# Changing an antibody Fv against a phage head-tail adapter protein

The target is a phage head-tail adapter protein from Lactococcus, or possibly one domain of it: MSVINLLETIAPDVKVVFKDKQNKTIIKWKQGFDTKILDPTFKFKKILTLDPERADYITVIVGD

The starting antibody Fv, numbered sequentially along each chain: VH: EVQLVESGGGLVQPGGSLRLSCAASGFEFQYSFMHWVRQAPGKGLEWVASIYTYTGYTSYADSVKGRFTISADTSKNTAYLQMNSLRAEDTAVYYCARSDNDDDDFWKFFFMDYWGQGTLVTVSS VL: DIQMTQSPSSLSASVGDRVTITCRASQSVDDDFLAWYQQKPGKAPKLLIYSLSTLQSGVPSRFSGSRSGTDFTLTISSLQPEDFATYYCQQANFPPPYTFGQGTKVELK

All structures and all gains or losses in binding described here are computed predictions, unconfirmed by experiment.

Design 1. Light F94→V, in CDR-L3, is computed to be neutral. The phenylalanine packs against target F33 and I37, whereas the short valine makes no steady contact. Neighboring light P95 now meets target F33, which may make up for the loss. The starting sequence remains the working design.

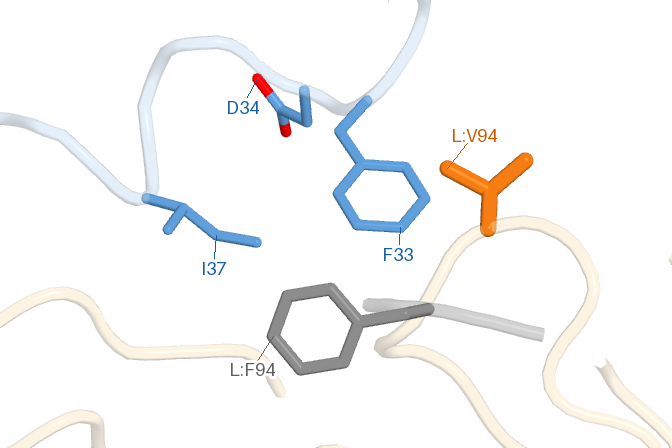
Light F94→V beside target F33, D34 and I37, with the old side chain in gray, the new one in orange and target residues in blue. Throughout, dashed lines are the polar contacts of just the one model drawn; the description keeps to bonds found in a majority of the models.

Design 2. Heavy Y54→W, in CDR-H2, also makes no appreciable computed difference. The larger ring keeps the contact with target I26 and extends to L38, D39 and F42, while heavy D104 gains a backbone hydrogen bond to target Y57. Touching more of the target does not necessarily improve a design, and the tyrosine stays.

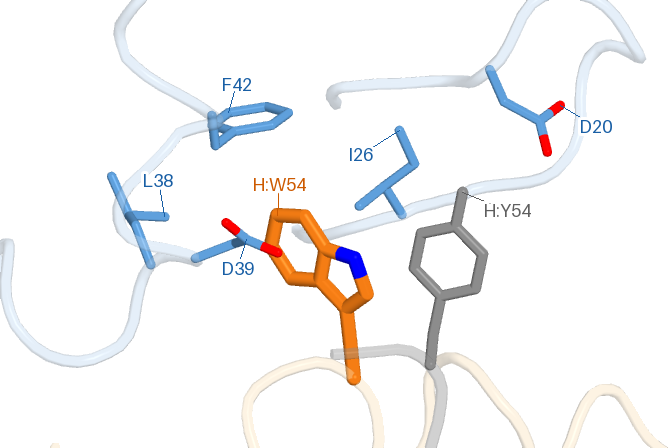
Heavy Y54→W with target D20, I26, L38, D39 and F42.

Design 3. Light D31→E, in CDR-L1, is computed to be favorable. The change keeps the negative charge and lengthens the side chain by one carbon. Neither residue is in steady contact with the target, so the contacts do not explain the gain. This becomes the working design.

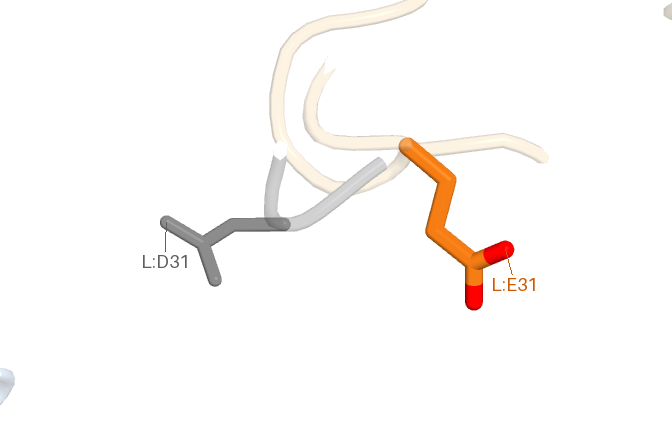
Light D31→E, with the old binder superimposed on the new pose and no target residue near enough to draw.

Design 4. For heavy Y52→H, in CDR-H2, the computed effect is favorable. Histidine preserves the hydrogen bond to the target I26 backbone and the packing against I27, but no longer packs against I26. Heavy Y31 gains contact with target D20 and T25, and heavy Y54 forms a hydrogen bond to target K45. The smaller ring may let its neighbors settle more closely, and the change is carried forward.

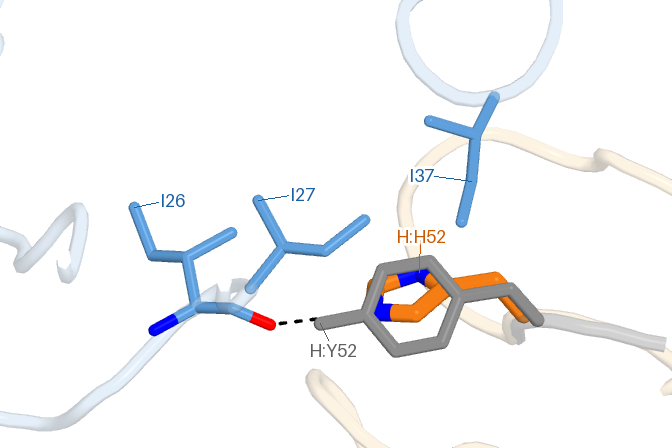
Heavy Y52→H with target I26, I27 and I37.

Design 5. Heavy H52→F and heavy D100→G together are computed to be favorable. Phenylalanine gives up the backbone hydrogen bond but lies against both target I26 and I27, a plausible match of nonpolar surfaces. Position 100, in CDR-H3, makes no steady contact before or after, though glycine could alter the loop's flexibility. Heavy T55 gains contact with target L38 and heavy F110 with target K28, while the heavy Y54 bond to target K45 and the heavy W107 contact with target K30 disappear. Both changes enter the working design, their separate contributions unknown.

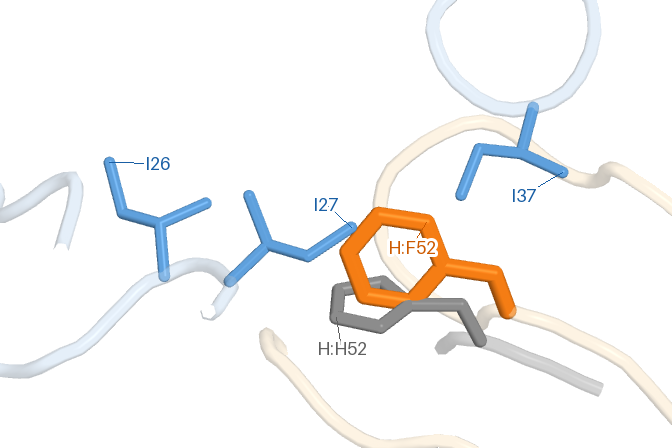
Heavy H52→F with target I26, I27 and I37.

Design 6. Heavy D102→W with heavy F106→L, both in CDR-H3, is computed to be strongly unfavorable. The tryptophan reaches target T25, where the aspartate had no steady contact. However, heavy F106 spanned target K15, V17, K28, W29 and Y57, and leucine retains only Y57. Heavy W107 picks up target W29, but heavy D105 and F110 both lose hold of target K28. Losing the broad ring is the likelier cause, although this pair alone cannot establish that. Neither change is kept.

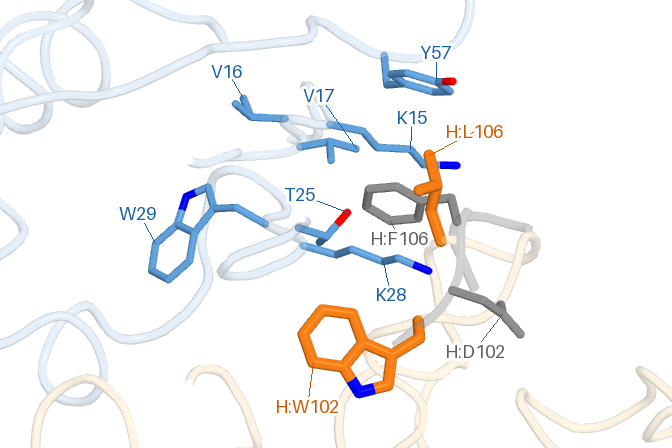
Heavy F106→L and D102→W with target K15, V17, T25, K28, W29 and Y57.

Design 7. Heavy E28→T, Q30→K and F33→L, all in CDR-H1, give a favorable computed result. Threonine still rests against target K24 but cannot form the glutamate's salt bridge. Position 30 has no steady contact in either form, and leucine only grazes target I37, against which the phenylalanine packed. These thinner contacts do not account for the improvement, and no single change can be credited. All three join the working design.

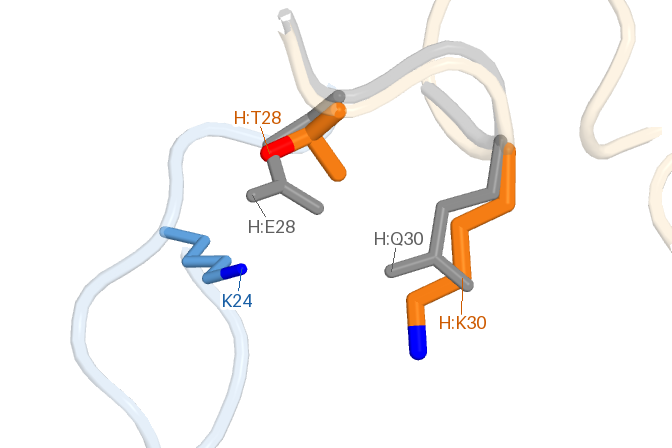
Heavy E28→T and Q30→K with target K24.

Design 8. Light F94→M is computed to be unfavorable. In the working design, the phenylalanine now touches target I27 as well as F33 and I37, and methionine loses the I27 contact. A flexible chain may fill this nonpolar patch less well than a flat ring. Valine was tolerated in design 1, before the ring reached I27, so the value of this position seems to depend on its surroundings. The phenylalanine is retained.

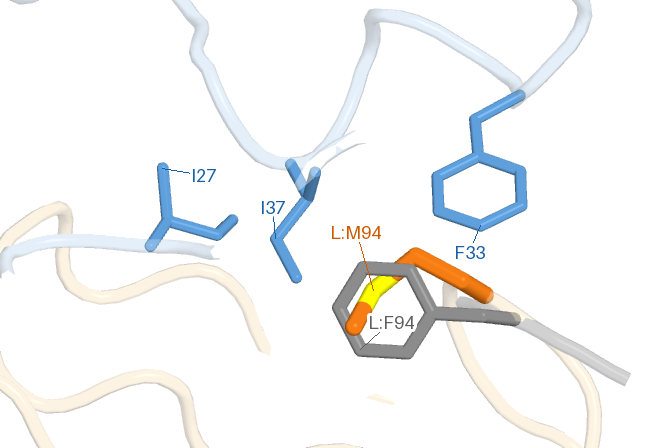
Light F94→M with target I27, F33 and I37.

Design 9. Pairing heavy Y57→M, in CDR-H2, with light F94→L has a strongly unfavorable computed effect. Methionine keeps the tyrosine's contacts with target K36 and I37. Leucine holds on to target F33 but loses I27 and I37, and light P95 also loses I37. Poorer coverage of these isoleucines is a reasonable explanation, though the heavy change may share the blame. The working design stands.

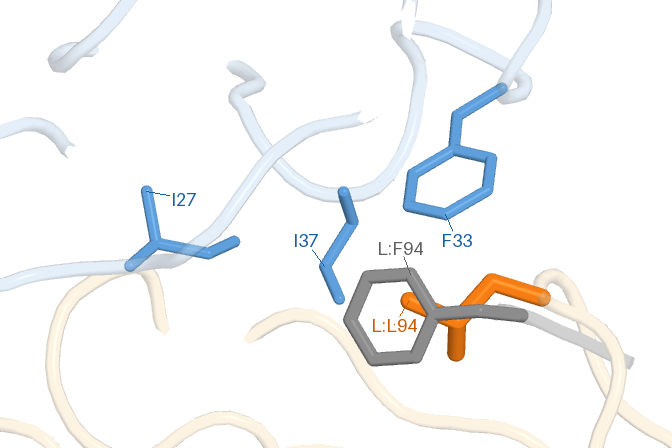
Light F94→L with target I27, F33 and I37.

Design 10. On its own, heavy F106→L is computed to be strongly unfavorable. Leucine makes a backbone hydrogen bond to target K28 but loses the ring's packing against K15, V17, K28 and Y57. Heavy F110 again loses target K28, and other contacts shift, including a new salt bridge from light D32 to target K15, without making up the loss. Together with design 6, this suggests that the site needs a broad face against the valine, the tyrosine and the nonpolar stems of the lysines. The phenylalanine stays.

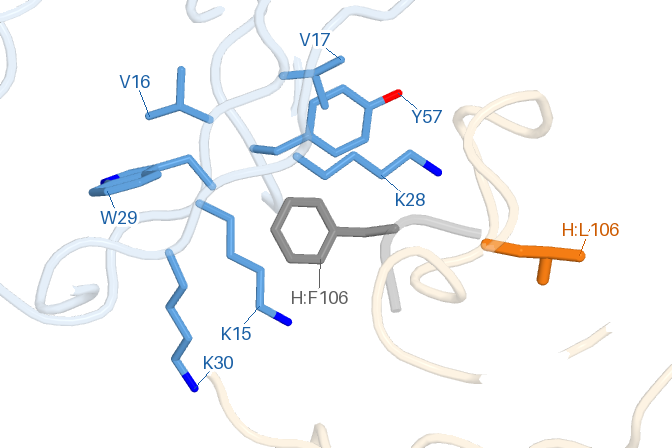
Heavy F106→L with target K15, V17, K28, W29 and Y57.

Design 11. Heavy F52→Y with heavy Y54→L is computed to be about neutral. Tyrosine restores the hydrogen bond to the target I26 backbone and keeps I27 and I37, while leucine keeps target F42. Both positions stop packing against I26. Heavy D102 and F109 gain contact with target T25, so gains and losses may cancel. The pair is not adopted.

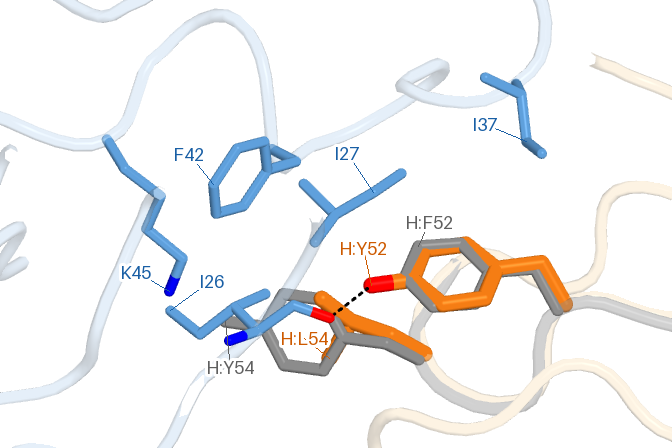
Heavy F52→Y and Y54→L with target I26, I27, I37, F42 and K45.

Design 12. The computed effect of heavy Y31→M, in CDR-H1, with heavy T55→V, in CDR-H2, is strongly unfavorable. Each change removes a hydroxyl group. Methionine still touches target D20, K24 and I26 and adds T25, but loses the hydrogen bond to D20. Valine loses the hydrogen bond to the target I37 backbone and shifts from L38 to D39. Heavy F52 also loses target I37, and heavy Y57 loses target K36. The missing bonds may matter, but their effects cannot be separated, and both changes are dropped.

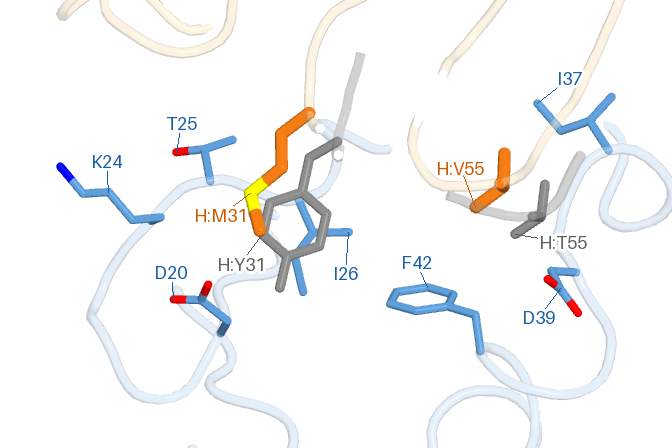
Heavy Y31→M and T55→V with target D20, K24, T25, I26, I37 and D39.

Design 13. Heavy T28→A leaves the computed result essentially unchanged. Alanine loses the threonine's contact with target K24, which suggests that this contact contributes little. The working design keeps its threonine.

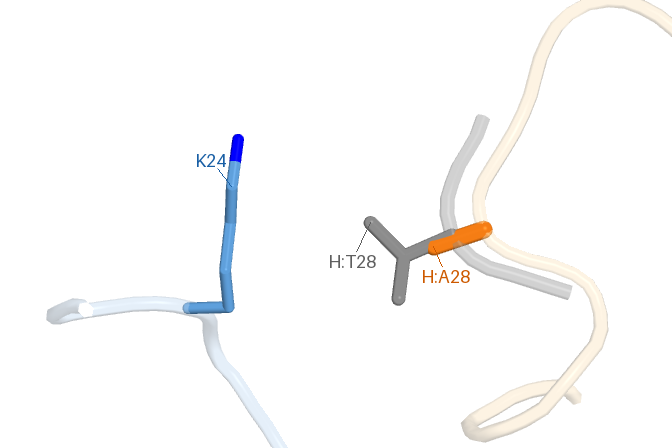
Heavy T28→A with target K24.

Design 14. Heavy D102→N is likewise computed to be neutral. The aspartate has no steady contact, and the asparagine only brushes target T25, which heavy F109 now also touches. The negative charge here appears dispensable, but removing it brings no advantage and the change is not kept.

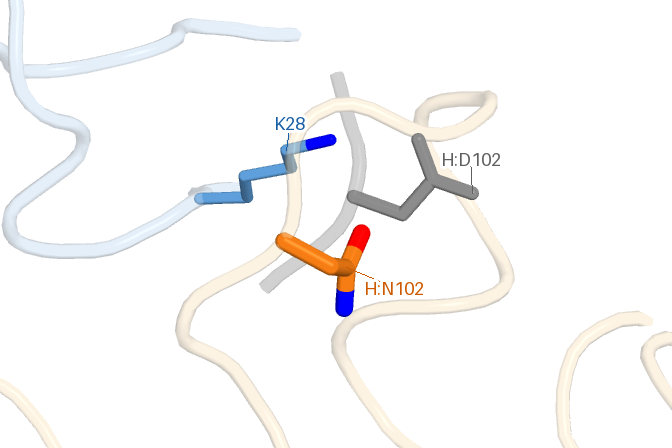
Heavy D102→N with target K28.

Design 15. Heavy T28→D combined with heavy L33→V is computed to be strongly unfavorable. Aspartate forms a salt bridge with target K24, and valine loses the leucine's faint contact with target I37. Heavy N101 gains a hydrogen bond to the target T25 backbone, but packing is lost between heavy F52 and target I26, heavy T55 and target L38, and light F94 and target I27. Either change may have disturbed the fit over this nonpolar surface. The working design is unchanged.

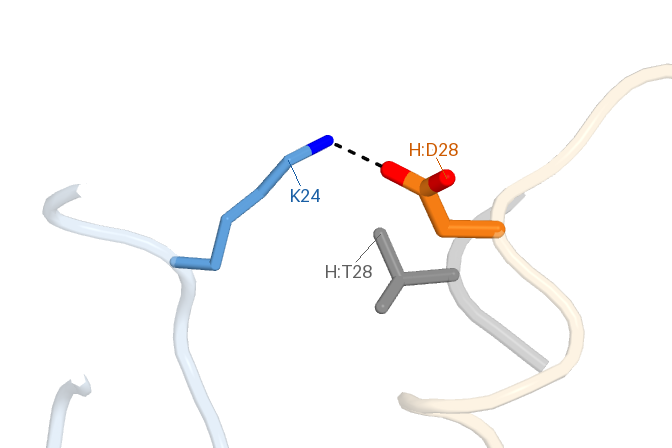
Heavy T28→D with target K24.

Design 16. With heavy Y31→V, the computed outcome is unfavorable. Valine retains only target I26, losing the hydrogen bond to D20 and the packing against D20 and K24. New contacts from heavy Y54 to target K45 and heavy D102 to target T25 do not compensate. As design 12 also hinted, this site seems to suit a long side chain that can donate a hydrogen bond, so the tyrosine remains.

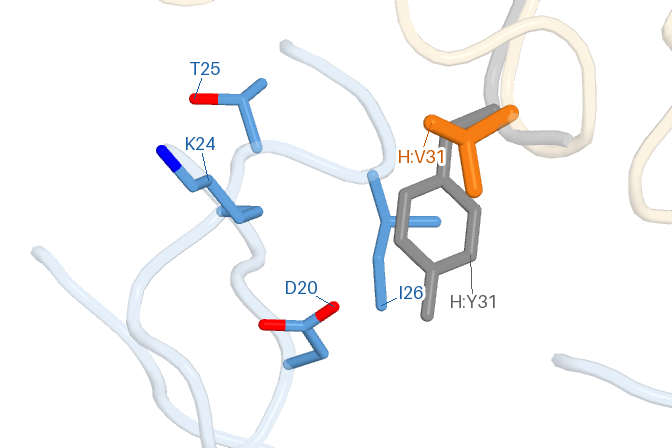
Heavy Y31→V with target D20, K24, T25 and I26.

Design 17. Heavy T28→E and heavy F52→Y, both returns to the starting residues, are together computed to be unfavorable. Glutamate recovers the salt bridge with target K24, and tyrosine trades packing against target I26 for a hydrogen bond to its backbone. Polar groups must shed water to pair up, which may explain why the added bonds bring no benefit. Neither change is isolated here, and neither is kept.

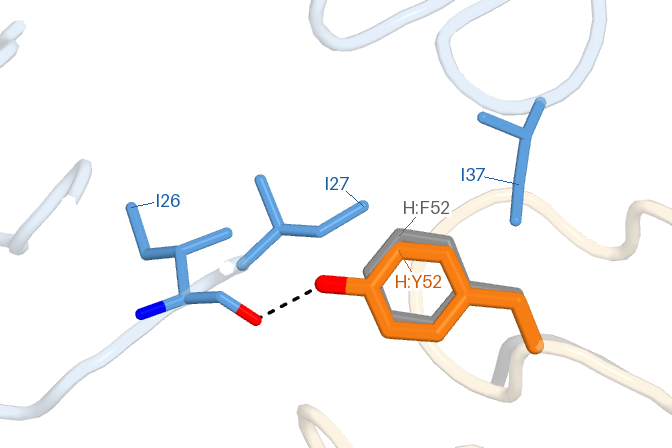
Heavy F52→Y with target I26, I27 and I37.

Design 18. Heavy T55→D with heavy D103→N, the latter in CDR-H3, is computed to be strongly unfavorable. Position 55 leaves target I37 and L38 to touch D39 and bond to its backbone, bringing like charges close together. Asparagine 103 gains a backbone hydrogen bond to target K28, which the aspartate only grazed, while heavy F52 loses target I26 and I37. As in design 12, replacing the threonine accompanies poorer CDR-H2 packing, though again a second change is present. Both are discarded.

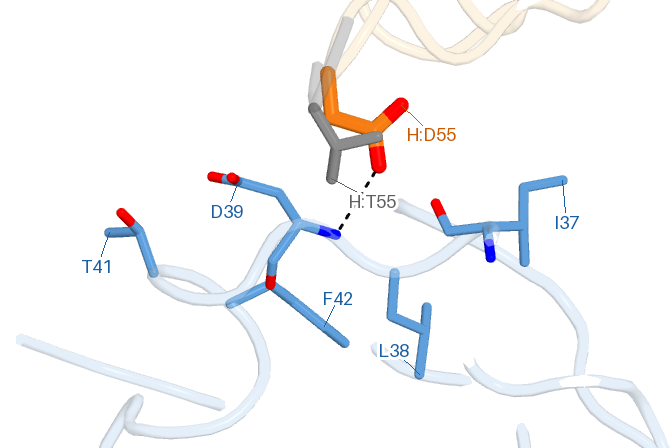
Heavy T55→D with target I37, L38, D39, T41 and F42.

The best overall is design 7, which carries heavy E28→T, Q30→K, F33→L, Y52→F and D100→G, plus light D31→E. It is computed to be far more favorable than the start, and its interface is predicted with confidence.

Its sequence is: VH: EVQLVESGGGLVQPGGSLRLSCAASGFTFKYSLMHWVRQAPGKGLEWVASIFTYTGYTSYADSVKGRFTISADTSKNTAYLQMNSLRAEDTAVYYCARSGNDDDDFWKFFFMDYWGQGTLVTVSS VL: DIQMTQSPSSLSASVGDRVTITCRASQSVDEDFLAWYQQKPGKAPKLLIYSLSTLQSGVPSRFSGSRSGTDFTLTISSLQPEDFATYYCQQANFPPPYTFGQGTKVELK

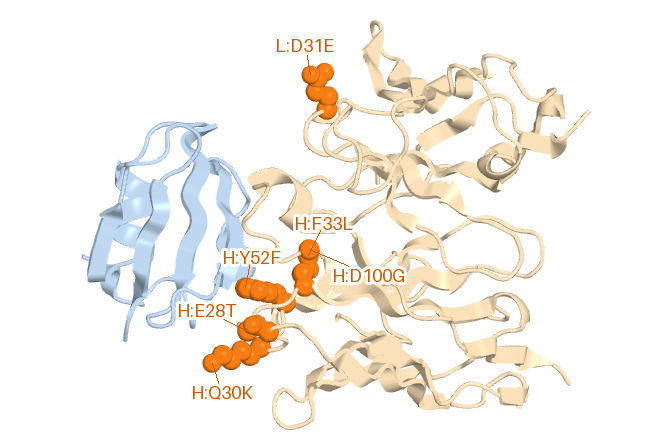
The final complex, with the target in pale blue, the binder in pale orange and side chains that differ from the start as orange spheres.

Against this target, the predictions favor aromatic side chains spread over nonpolar surface. The clearest case is heavy F106, against target K15, V17, K28 and Y57, with heavy W107, F109 and F110 packing alongside. The target patch of I26, I27, F33 and I37 is covered by heavy F52 and Y57 and light F94, with the phenylalanine at light 94 preferred to methionine in the final setting.

Among polar contacts, the predictions favor keeping heavy Y31 bonded to target D20 and, less certainly, heavy T55 bonded to the target I37 backbone. Light D30 and D32 form salt bridges with target K30, though neither was varied. Heavy 28, 54 and 102 tolerate some substitution, and light 31 does better as glutamate for reasons the contacts do not reveal.

The predictions argue against leucine at heavy 106, against valine at heavy 31 and, more tentatively, against an acid at heavy 55 beside target D39. They give no support to pursuing a salt bridge with target K24, or to adding polar bonds at the expense of packing on the target's isoleucines.